# Antibody Fv variants against a PTS IIB subunit

The target was the lactose/cellobiose-specific IIB subunit of the PTS system from Bacillota.

Target sequence: MKKILIACGSGVATSTVANQKISAYLDEHGFAGKYKIEQCQVSEVVEKSGNVDFCVSTTLVSGDVKCPVLAGLPLLTGVGLDKLYASILEEMQK

Starting Fv: VH: EVQLVQSGAEVKKPGESLKISCKGSGYNFADHLMGWVRQMPGKGLEWMGDIYPESGEITYSEKFKVQVTISADKSISTAYLQWSSLKASDTAMYYCARNGYDESGEAIGGIDYWGQGTLVTVSS VL: DIVMTQTPLSLSVTPGQPASISCRSSQSVLNSEGNNALHWYLQKPGQSPQLLIYKASNRFSGVPDRFSGSGSGTDFTLKISRVEAEDVGVYYCSQRYDPPLTFGQGTKVEIK

Structure prediction before any mutation:
């Protein structure tokens, strides 16, 4: 059971889109029921990073982060999306 | 109403510095990629790079990476394109270009709004 | 870099007749979400470019229904069912699949 943290600097709508995209991708690639996603503000990432397997953040995260952080901007822009999904799969398989 | 308003035309000499601006209004500036596109006289469109103002993350075209600096100040909803030393070959129209979202929050992917352009003329 | 190749580069059309512009990418721009990251713009004389079609086939808000886009992967077409005088300008295809973001050479459409 992988725990995934999604951090966005923007409003609830962008966090929801990011969650939906990651969930759809993982379910489609054989991980349905094998992960949990928590959404947070970017300011909460350091605090929460110790309790998750990795983070996908649409904005810069600074501080002493205790988990891998993937750059999630492609979820909002569509540019480089396939490369981001490949990185997420790598984290799921660790 | 989404508007992108660029700074006025510039006439410069080779070796001078220049910083041009693009102010976005009518939307959440920080959440949208802002790109810069060059159009040389009589030529097509060339992507120079873009910035995500929320994070400050920049992607440059390799062609322009060492020639210009892209920046933004999200507190005043303004993106910038800057040269430290202009060349005659920098004579062109420069557009700022916004990435948009549809009603569901999906990226349109295309550039949905363009600035009016800033003509930069560099001649001795 | 993904190269975008447009044909023809110039097109002279009688008003009311159809027009068709082809765009070919050097690699697939179809992403894993099923979207073609291929967009069409029109730059009218003396104006900034404007978005016509996004993701290969979606008309942008306010774009007349005489404009349509089709294609997938590497081969794309913009069609104008009946060309009007206001459609004069240069048409560009562009990809936003991966950086660097690239444009086709442009197709100049004129009324004869």
């Amino acid at each position: 059971m992988k725990k995934i943290l999604i951090a966005c600097g923007s409003g609830v709508a962008t966090s929801t889109v990011a969650n939906q995209k990651i969930s759809a991708y993982l379910d489609e690639h054989g991980f349905a029921g094998k992960y949990k996603i928590e959404q947070c503000q970017v300011s909460e990432v350091v605090e929460k990073s110790g309790n998750v397997d990795f983070c996908v953040s649409t904005t810069l995260v600074s501080g002493d982060v205790k988990c891998p952080v993937l750059a999630g901007l492609p979820l909002l822009t569509g540019v480089g999306l396939d490369k981001l999904y490949a990185s997420i799969l790598e984290e799921m398989q660790k | 109403e989404v508007q992108l308003v660029q700074s006025g035309a510039e006439v410069k000499k080779p070796g001078e510095s220049l910083k041009i601006s693009c102010k976005g209004s009518g939307y959440n500036f920080a959440d949208h990629l802002m790109g810069w596109v060059r159009q040389m006289p009589g030529k097509g469109l060339e992507w120079m790079g873009d910035i995500y103002p929320e994070s400050g993350e920049i992607t440059y075209s390799e062609k322009f990476k060492v020639q210009v600096t892209i920046s933004a100040d999200k507190s005043i909803s303004t993106a910038y394109l800057q040269w430290s030393s202009l060349k005659a070959s920098d004579t062109a129209m420069y557009y700022c270009a916004r990435n948009g979202y549809d009603e569901s929050g999906e990226a349109i992917g295309g550039i949905d709004y363009w600035g009016q352009g800033t003509l930069v003329t560099v001649s001795s | 870099d993904i190269v975008m190749t447009q044909t023809p580069l110039s097109l002279s059309v009688t008003p009311g007749q159809p027009a068709s512009i082809s765009c070919r990418s050097s690699q697939s721009v179809l992403n894993s979400e099923g979207n073609n990251a291929l967009h069409w713009y029109l730059q009218k004389p003396g104006q900034s470019p404007q978005l016509l079609i996004y993701k290969a086939s979606n008309r942008f808000s306010g774009v007349p229904d005489r404009f349509s886009g089709s294609g997938s992967g590497t081969d794309f077409t913009l069609k104008i069912s009946r060309v009007e005088a206001e459609d004069v300008g240069v048409y560009y295809c562009s990809q936003r699949y991966d950086p660097p973001l690239t444009f086709g050479q442009g197709t100049k459409v004129e009324i004869k």

All structures and binding outcomes described here were predicted by computation rather than measured.

## CDR-L1 and the middle of CDR-H3

The first round changed E to Y at VL position 33, in CDR-L1 (numbering is sequential along each chain). The glutamate had formed a salt bridge with target K21, lain against target L81 and Y85, and hydrogen-bonded to the latter. With tyrosine introduced, predicted affinity fell sharply, and the starting design remained the parent sequence. The variant could not be placed reliably on the target, but losing the charge pair and adding a bulky ring may both have contributed.

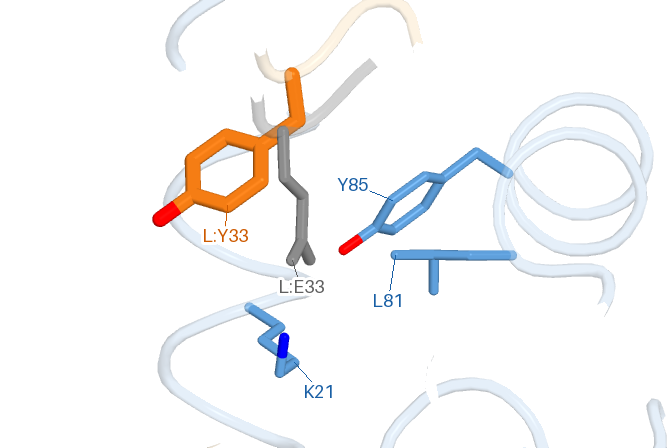
E to Y at VL position 33, overlaid on the parent pose beside target K21, L81 and Y85, with the old side chain gray, the new one orange and target residues blue. In every panel, a dashed line is a polar contact in that particular model; the discussion ignores those that don't recur across predictions.

Round 2 changed S to L at VL position 32, where serine hydrogen-bonded to target D82 through both backbone and side chain. The prediction showed no real change from the parent sequence, which was retained. Leucine kept the backbone bond and rested against target D82 and Y85, perhaps offsetting the loss of the hydroxyl.

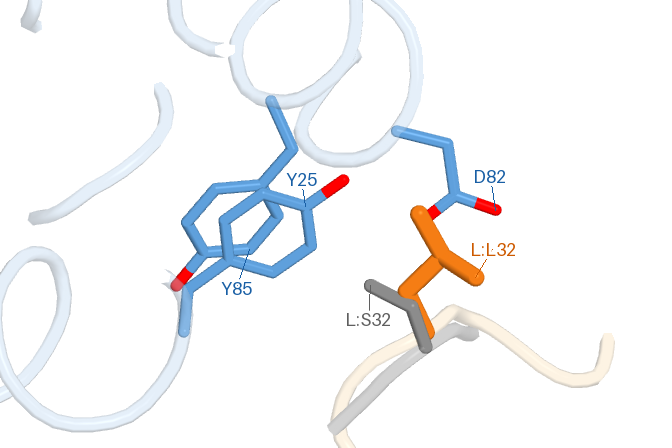
S to L at VL position 32, with target Y25, D82 and Y85.

Round 3 changed S to T at VH position 104, a CDR-H3 residue that only grazed target V17. The mutation made little difference to computed binding and was set aside. Threonine found no lasting contact, suggesting a peripheral position.

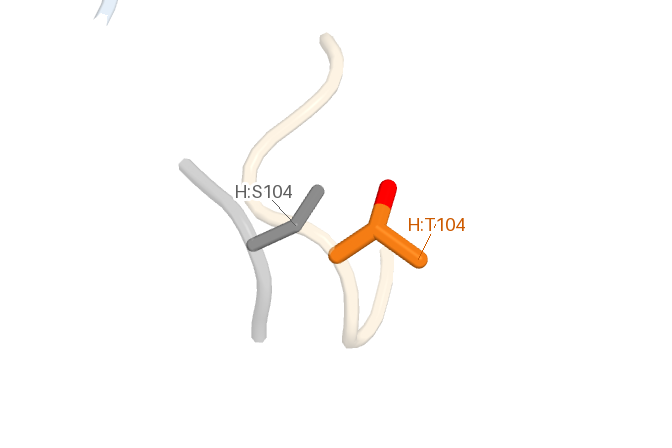
S to T at VH position 104, with no target residue near enough to draw.

Round 4 changed N to Y at VL position 31, in CDR-L1, where asparagine lightly brushed target L81 and D82. Were this mutation adopted, the model indicated, the target would be held far more weakly, so it was rejected. No dependable pose emerged, and the faint original contacts did not explain so large a loss. The ring may have crowded the target helix or distorted the binder loop.

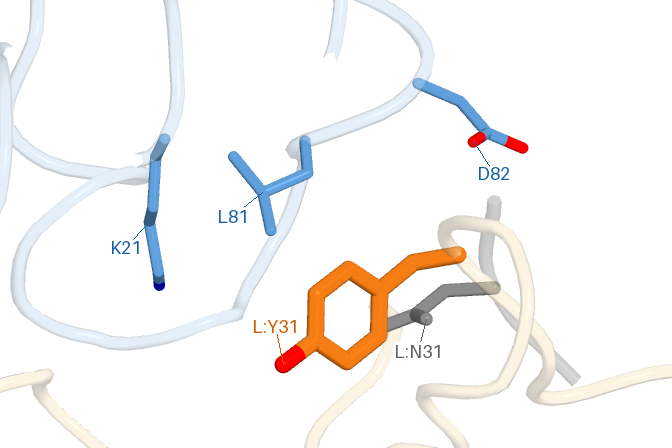
N to Y at VL position 31, with target K21, L81 and D82.

## CDR-H2 and CDR-L3

Round 5 changed E to I at VH position 57, in CDR-H2, where glutamate scarcely reached target L73. With isoleucine in place, predicted affinity rose greatly, and this variant became the parent sequence. VH I57 nestled against target T59 and L60, in a loop, and target L73, in a helix. This largely nonpolar patch probably suited a hydrocarbon side chain better than a carboxylate, which is costly to remove from water.

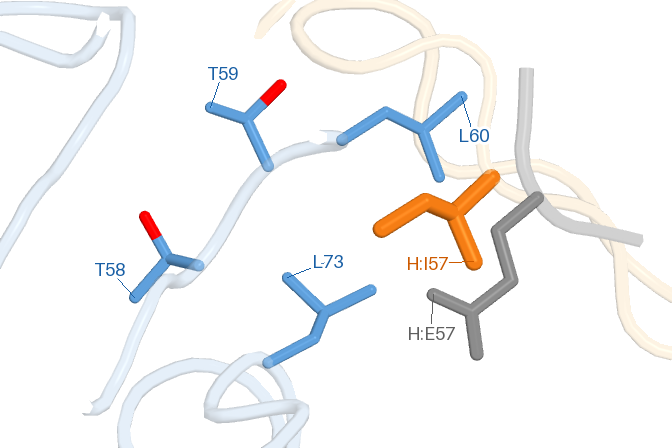
E to I at VH position 57, with target T58, T59, L60 and L73.

Round 6 changed D to T at VL position 98, in CDR-L3. In the new parent sequence, the aspartate lay against target K83 and formed a salt bridge with it. The variant was computed to be about level with its parent and was not kept. Threonine lost that pairing and merely skimmed target V79 and G80, implying that the salt bridge added little, as is common for charge pairs exposed to water.

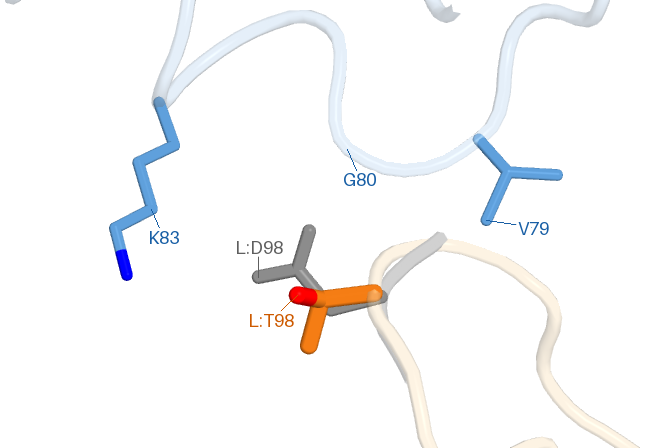
D to T at VL position 98, with target V79, G80 and K83.

## CDR-H3 and CDR-H1

Round 7 changed G to A at VH position 110, a CDR-H3 residue with no persistent target contact. Predicted binding was essentially the same, and glycine was retained. Alanine did not engage the target either, so its methyl group appeared to be tolerated without contributing.

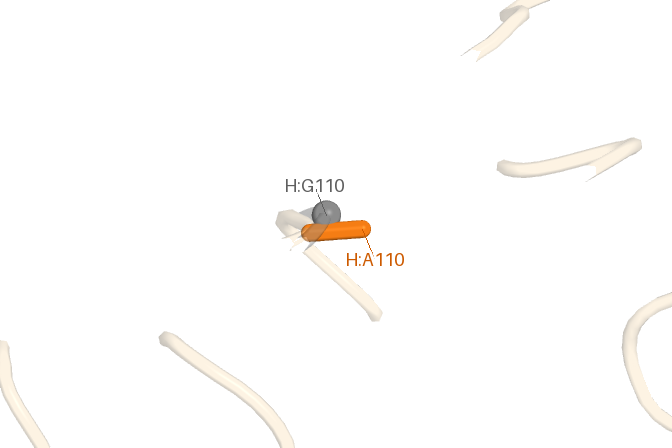
G to A at VH position 110, with no target residue within drawing range.

Round 8 changed D to N at VH position 31, in CDR-H1. The aspartate had touched and hydrogen-bonded to target S10 in the starting design, but had no stable partner in the current parent sequence. With asparagine, the target was expected to be held about equally tightly, and the mutation was dropped. The amide was also unengaged, suggesting that charge mattered little here.

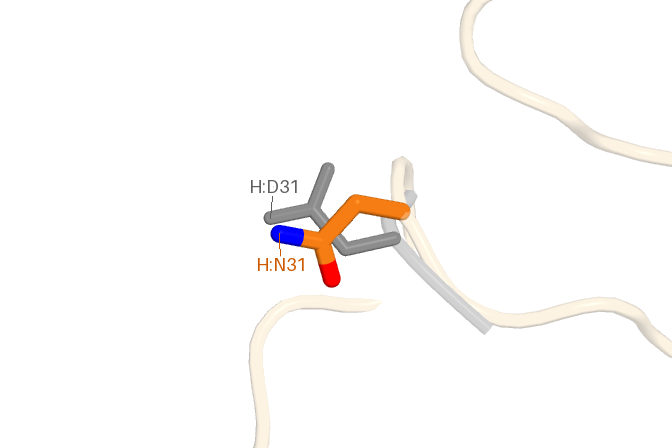
D to N at VH position 31, with no target residue close enough to show.

Round 9 changed G to A at VH position 109, another CDR-H3 glycine lacking a consistent target contact. With alanine introduced, modelled affinity rose, and the mutation joined VH I57 in the parent sequence. VH A109 sat against target G78. Elsewhere, VH Y52 gained contact with target T77, while VH N99 and VH Y101 formed hydrogen bonds to the backbone of target T77 and L76, respectively. The methyl group may have filled a small gap, and alanine's more restricted backbone may have steadied the loop.

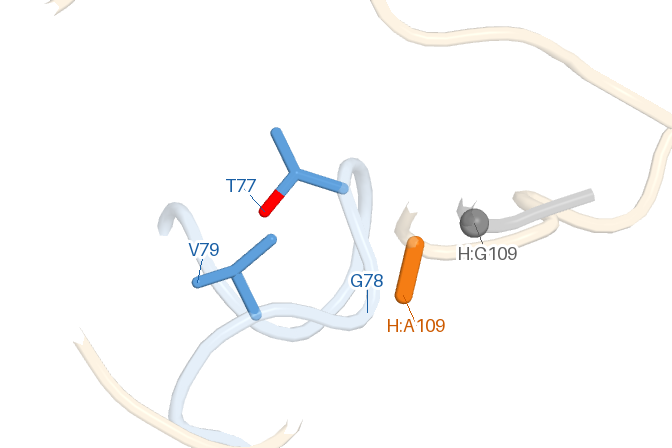
G to A at VH position 109, with target T77, G78 and V79.

Round 10 repeated D to N at VH position 31 in this new background, where the aspartate still lacked a regular partner. The prediction registered no appreciable change from the parent sequence, which stood. Asparagine again made no sustained contact, consistent with round 8.

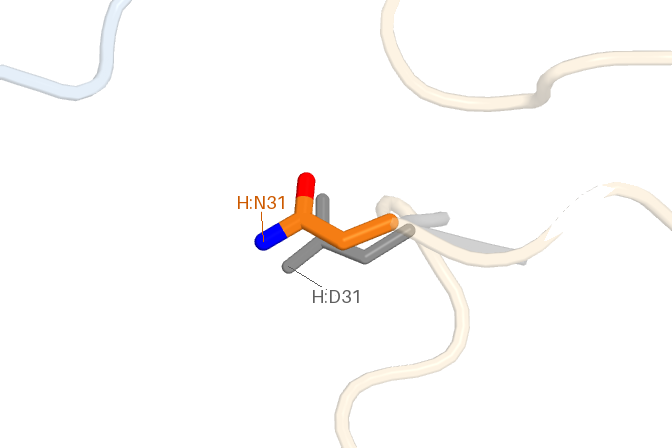
D to N at VH position 31 in round 10, with no target residue near enough to appear.

Round 11 changed E to M at VH position 106, in CDR-H3, where glutamate formed a salt bridge with target K21. The mutation gave a poorer predicted binder and was discarded. Methionine only brushed the lysine. VH Y52 shifted from target T77 to L76, and the hydrogen bonds from VH N99 and VH Y101 to the target backbone disappeared. The simplest inference was that target K21 favored an acidic partner, although the wider rearrangement may also have mattered.

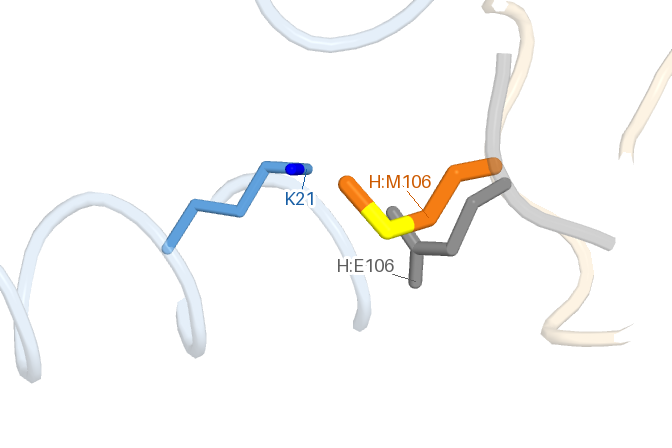
E to M at VH position 106, with target K21.

## Contacts along target residues 73 to 82

Round 12 changed Y to R at VL position 97, in CDR-L3. The tyrosine had leaned on target D82 and hydrogen-bonded to it, while its backbone bonded to that of target G80. Had arginine been adopted, the predicted hold on the target would have weakened, so tyrosine stayed. Arginine preserved the backbone bond and formed a salt bridge with target D82, and VL E33 gained packing against target Y85, but VL D98 lost its contacts with target K83. Since round 6 had suggested that those were dispensable, loss of the ring's packing seemed the likelier cause.

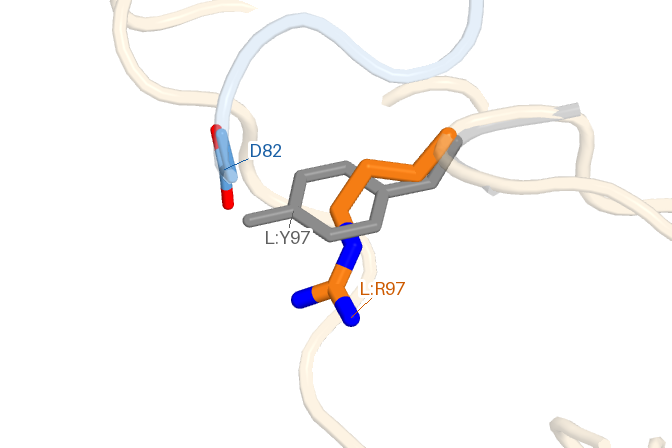
Y to R at VL position 97, with target D82.

Round 13 changed I to L at VH position 57, where isoleucine contacted target T59, L60 and L73. With leucine substituted, computed affinity fell, and isoleucine was kept. Leucine reached only target L60. Because these side chains are similarly hydrophobic, shape probably mattered too, with isoleucine's branch near the backbone fitting the patch more fully.

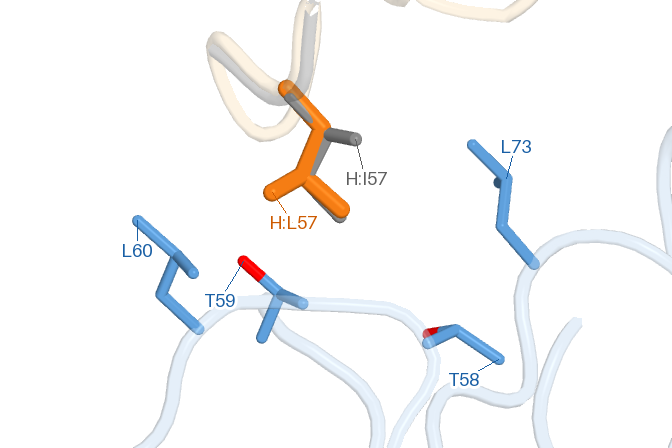
I to L at VH position 57, with target T58, T59, L60 and L73.

Round 14 changed Y to H at VH position 52, in CDR-H2, where tyrosine rested on target L73 and T77. The variant was predicted to be roughly on a par with the parent sequence and was not carried forward. Histidine retained only the contact with target L73, suggesting that a smaller ring sufficed.

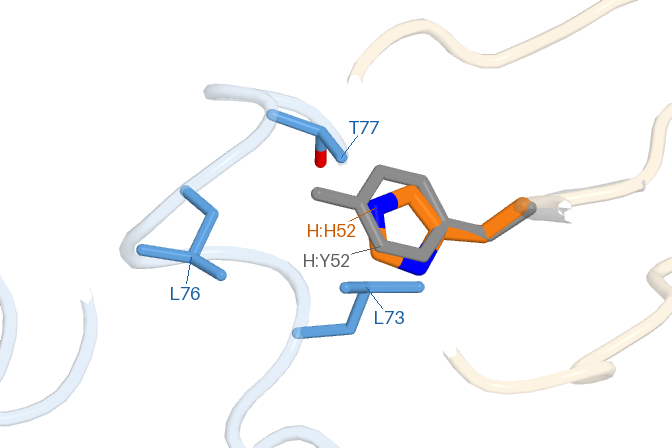
Y to H at VH position 52, with target L73, L76 and T77.

Round 15 changed A to K at VH position 107, in CDR-H3, where alanine abutted target T77. The result was a worse binder in the model, and alanine remained. Lysine lay against target L76 instead, VH Y52 lost target T77, and VH N99 and VH Y101 lost their bonds to the target backbone. A long, charged side chain probably displaced the loop from a site that suited a methyl group.

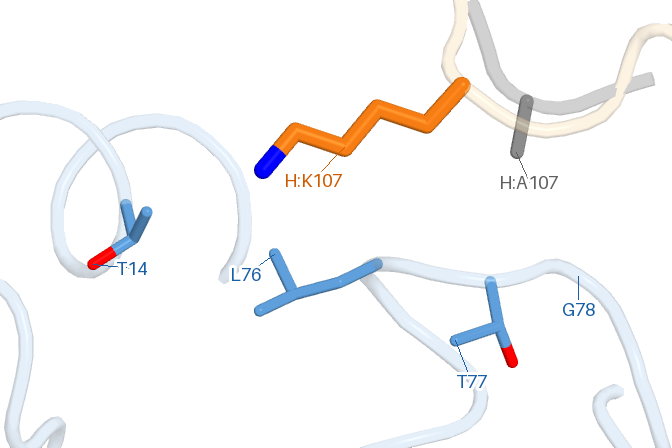
A to K at VH position 107, with target T14, L76, T77 and G78.

## The VL side of the interface

Round 16 changed S to K at VL position 32. Besides its hydrogen bonds to target D82, the serine now touched target Y85. Were lysine adopted, the target was predicted to be held more weakly, so the parent sequence stood. Lysine kept the backbone bond and lay against target D82, but formed no salt bridge and lost target Y85. Leucine had also lacked the hydroxyl, without penalty in an earlier background, so the lost aromatic contact or the added positive charge was the more plausible cause.

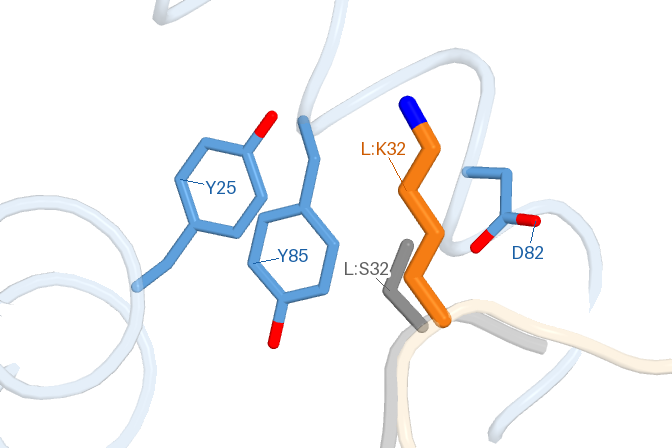
S to K at VL position 32, with target Y25, D82 and Y85.

Round 17 changed R to G at VL position 96, in CDR-L3, where arginine pressed against target V79. With glycine introduced, predicted affinity rose, and the variant became the parent sequence. Glycine only grazed target G78 and V79, and the bonds from VH N99 and VH Y101 to the target backbone were lost, so the contacts did not explain the gain. Removing a bulky cation may have relieved crowding beside an uncharged loop. The result also suggested that those hydrogen bonds were not essential.

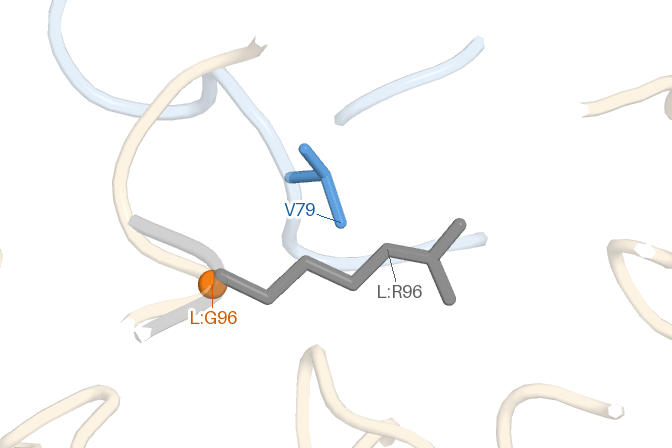
R to G at VL position 96, with target V79.

## The interface as a whole

The best design combined E to I at VH position 57, G to A at VH position 109 and R to G at VL position 96. It ranked far above the starting design in predicted binding, and its interface was modelled with confidence.

Final Fv: VH: EVQLVQSGAEVKKPGESLKISCKGSGYNFADHLMGWVRQMPGKGLEWMGDIYPESGIITYSEKFKVQVTISADKSISTAYLQWSSLKASDTAMYYCARNGYDESGEAIAGIDYWGQGTLVTVSS VL: DIVMTQTPLSLSVTPGQPASISCRSSQSVLNSEGNNALHWYLQKPGQSPQLLIYKASNRFSGVPDRFSGSGSGTDFTLKISRVEAEDVGVYYCSQGYDPPLTFGQGTKVEIK

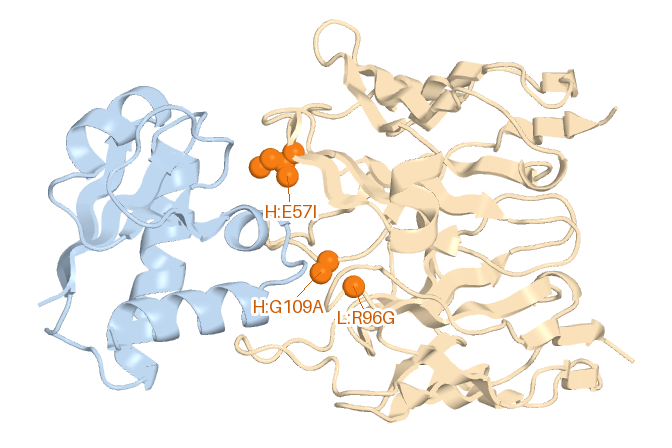
The final complex, with the target pale blue, the binder pale orange and side chains that differ from the start as orange spheres.

On the uncharged part of the site, the predictions favored a close fit. Isoleucine at VH position 57, against target T59, L60 and L73, gave the largest predicted gain. Around target T77 to V79, small residues were preferred: alanine at VH positions 107 and 109, and glycine at VL position 96. Either ring tested at VH position 52 served against target L73.

On the polar part, the predictions favored glutamates at VH position 106 and VL position 33 facing target K21, tyrosine at VL position 97 against target D82, and serine or leucine at VL position 32. The mutations tried at VH positions 31, 104 and 110 and VL position 98 mattered little. The predictions argued against tyrosine at VL positions 31 and 33, leucine at VH position 57, and removing an acidic partner of target K21. They also disfavored long basic side chains at VH position 107 and VL positions 32, 96 and 97, even where one could pair with target D82.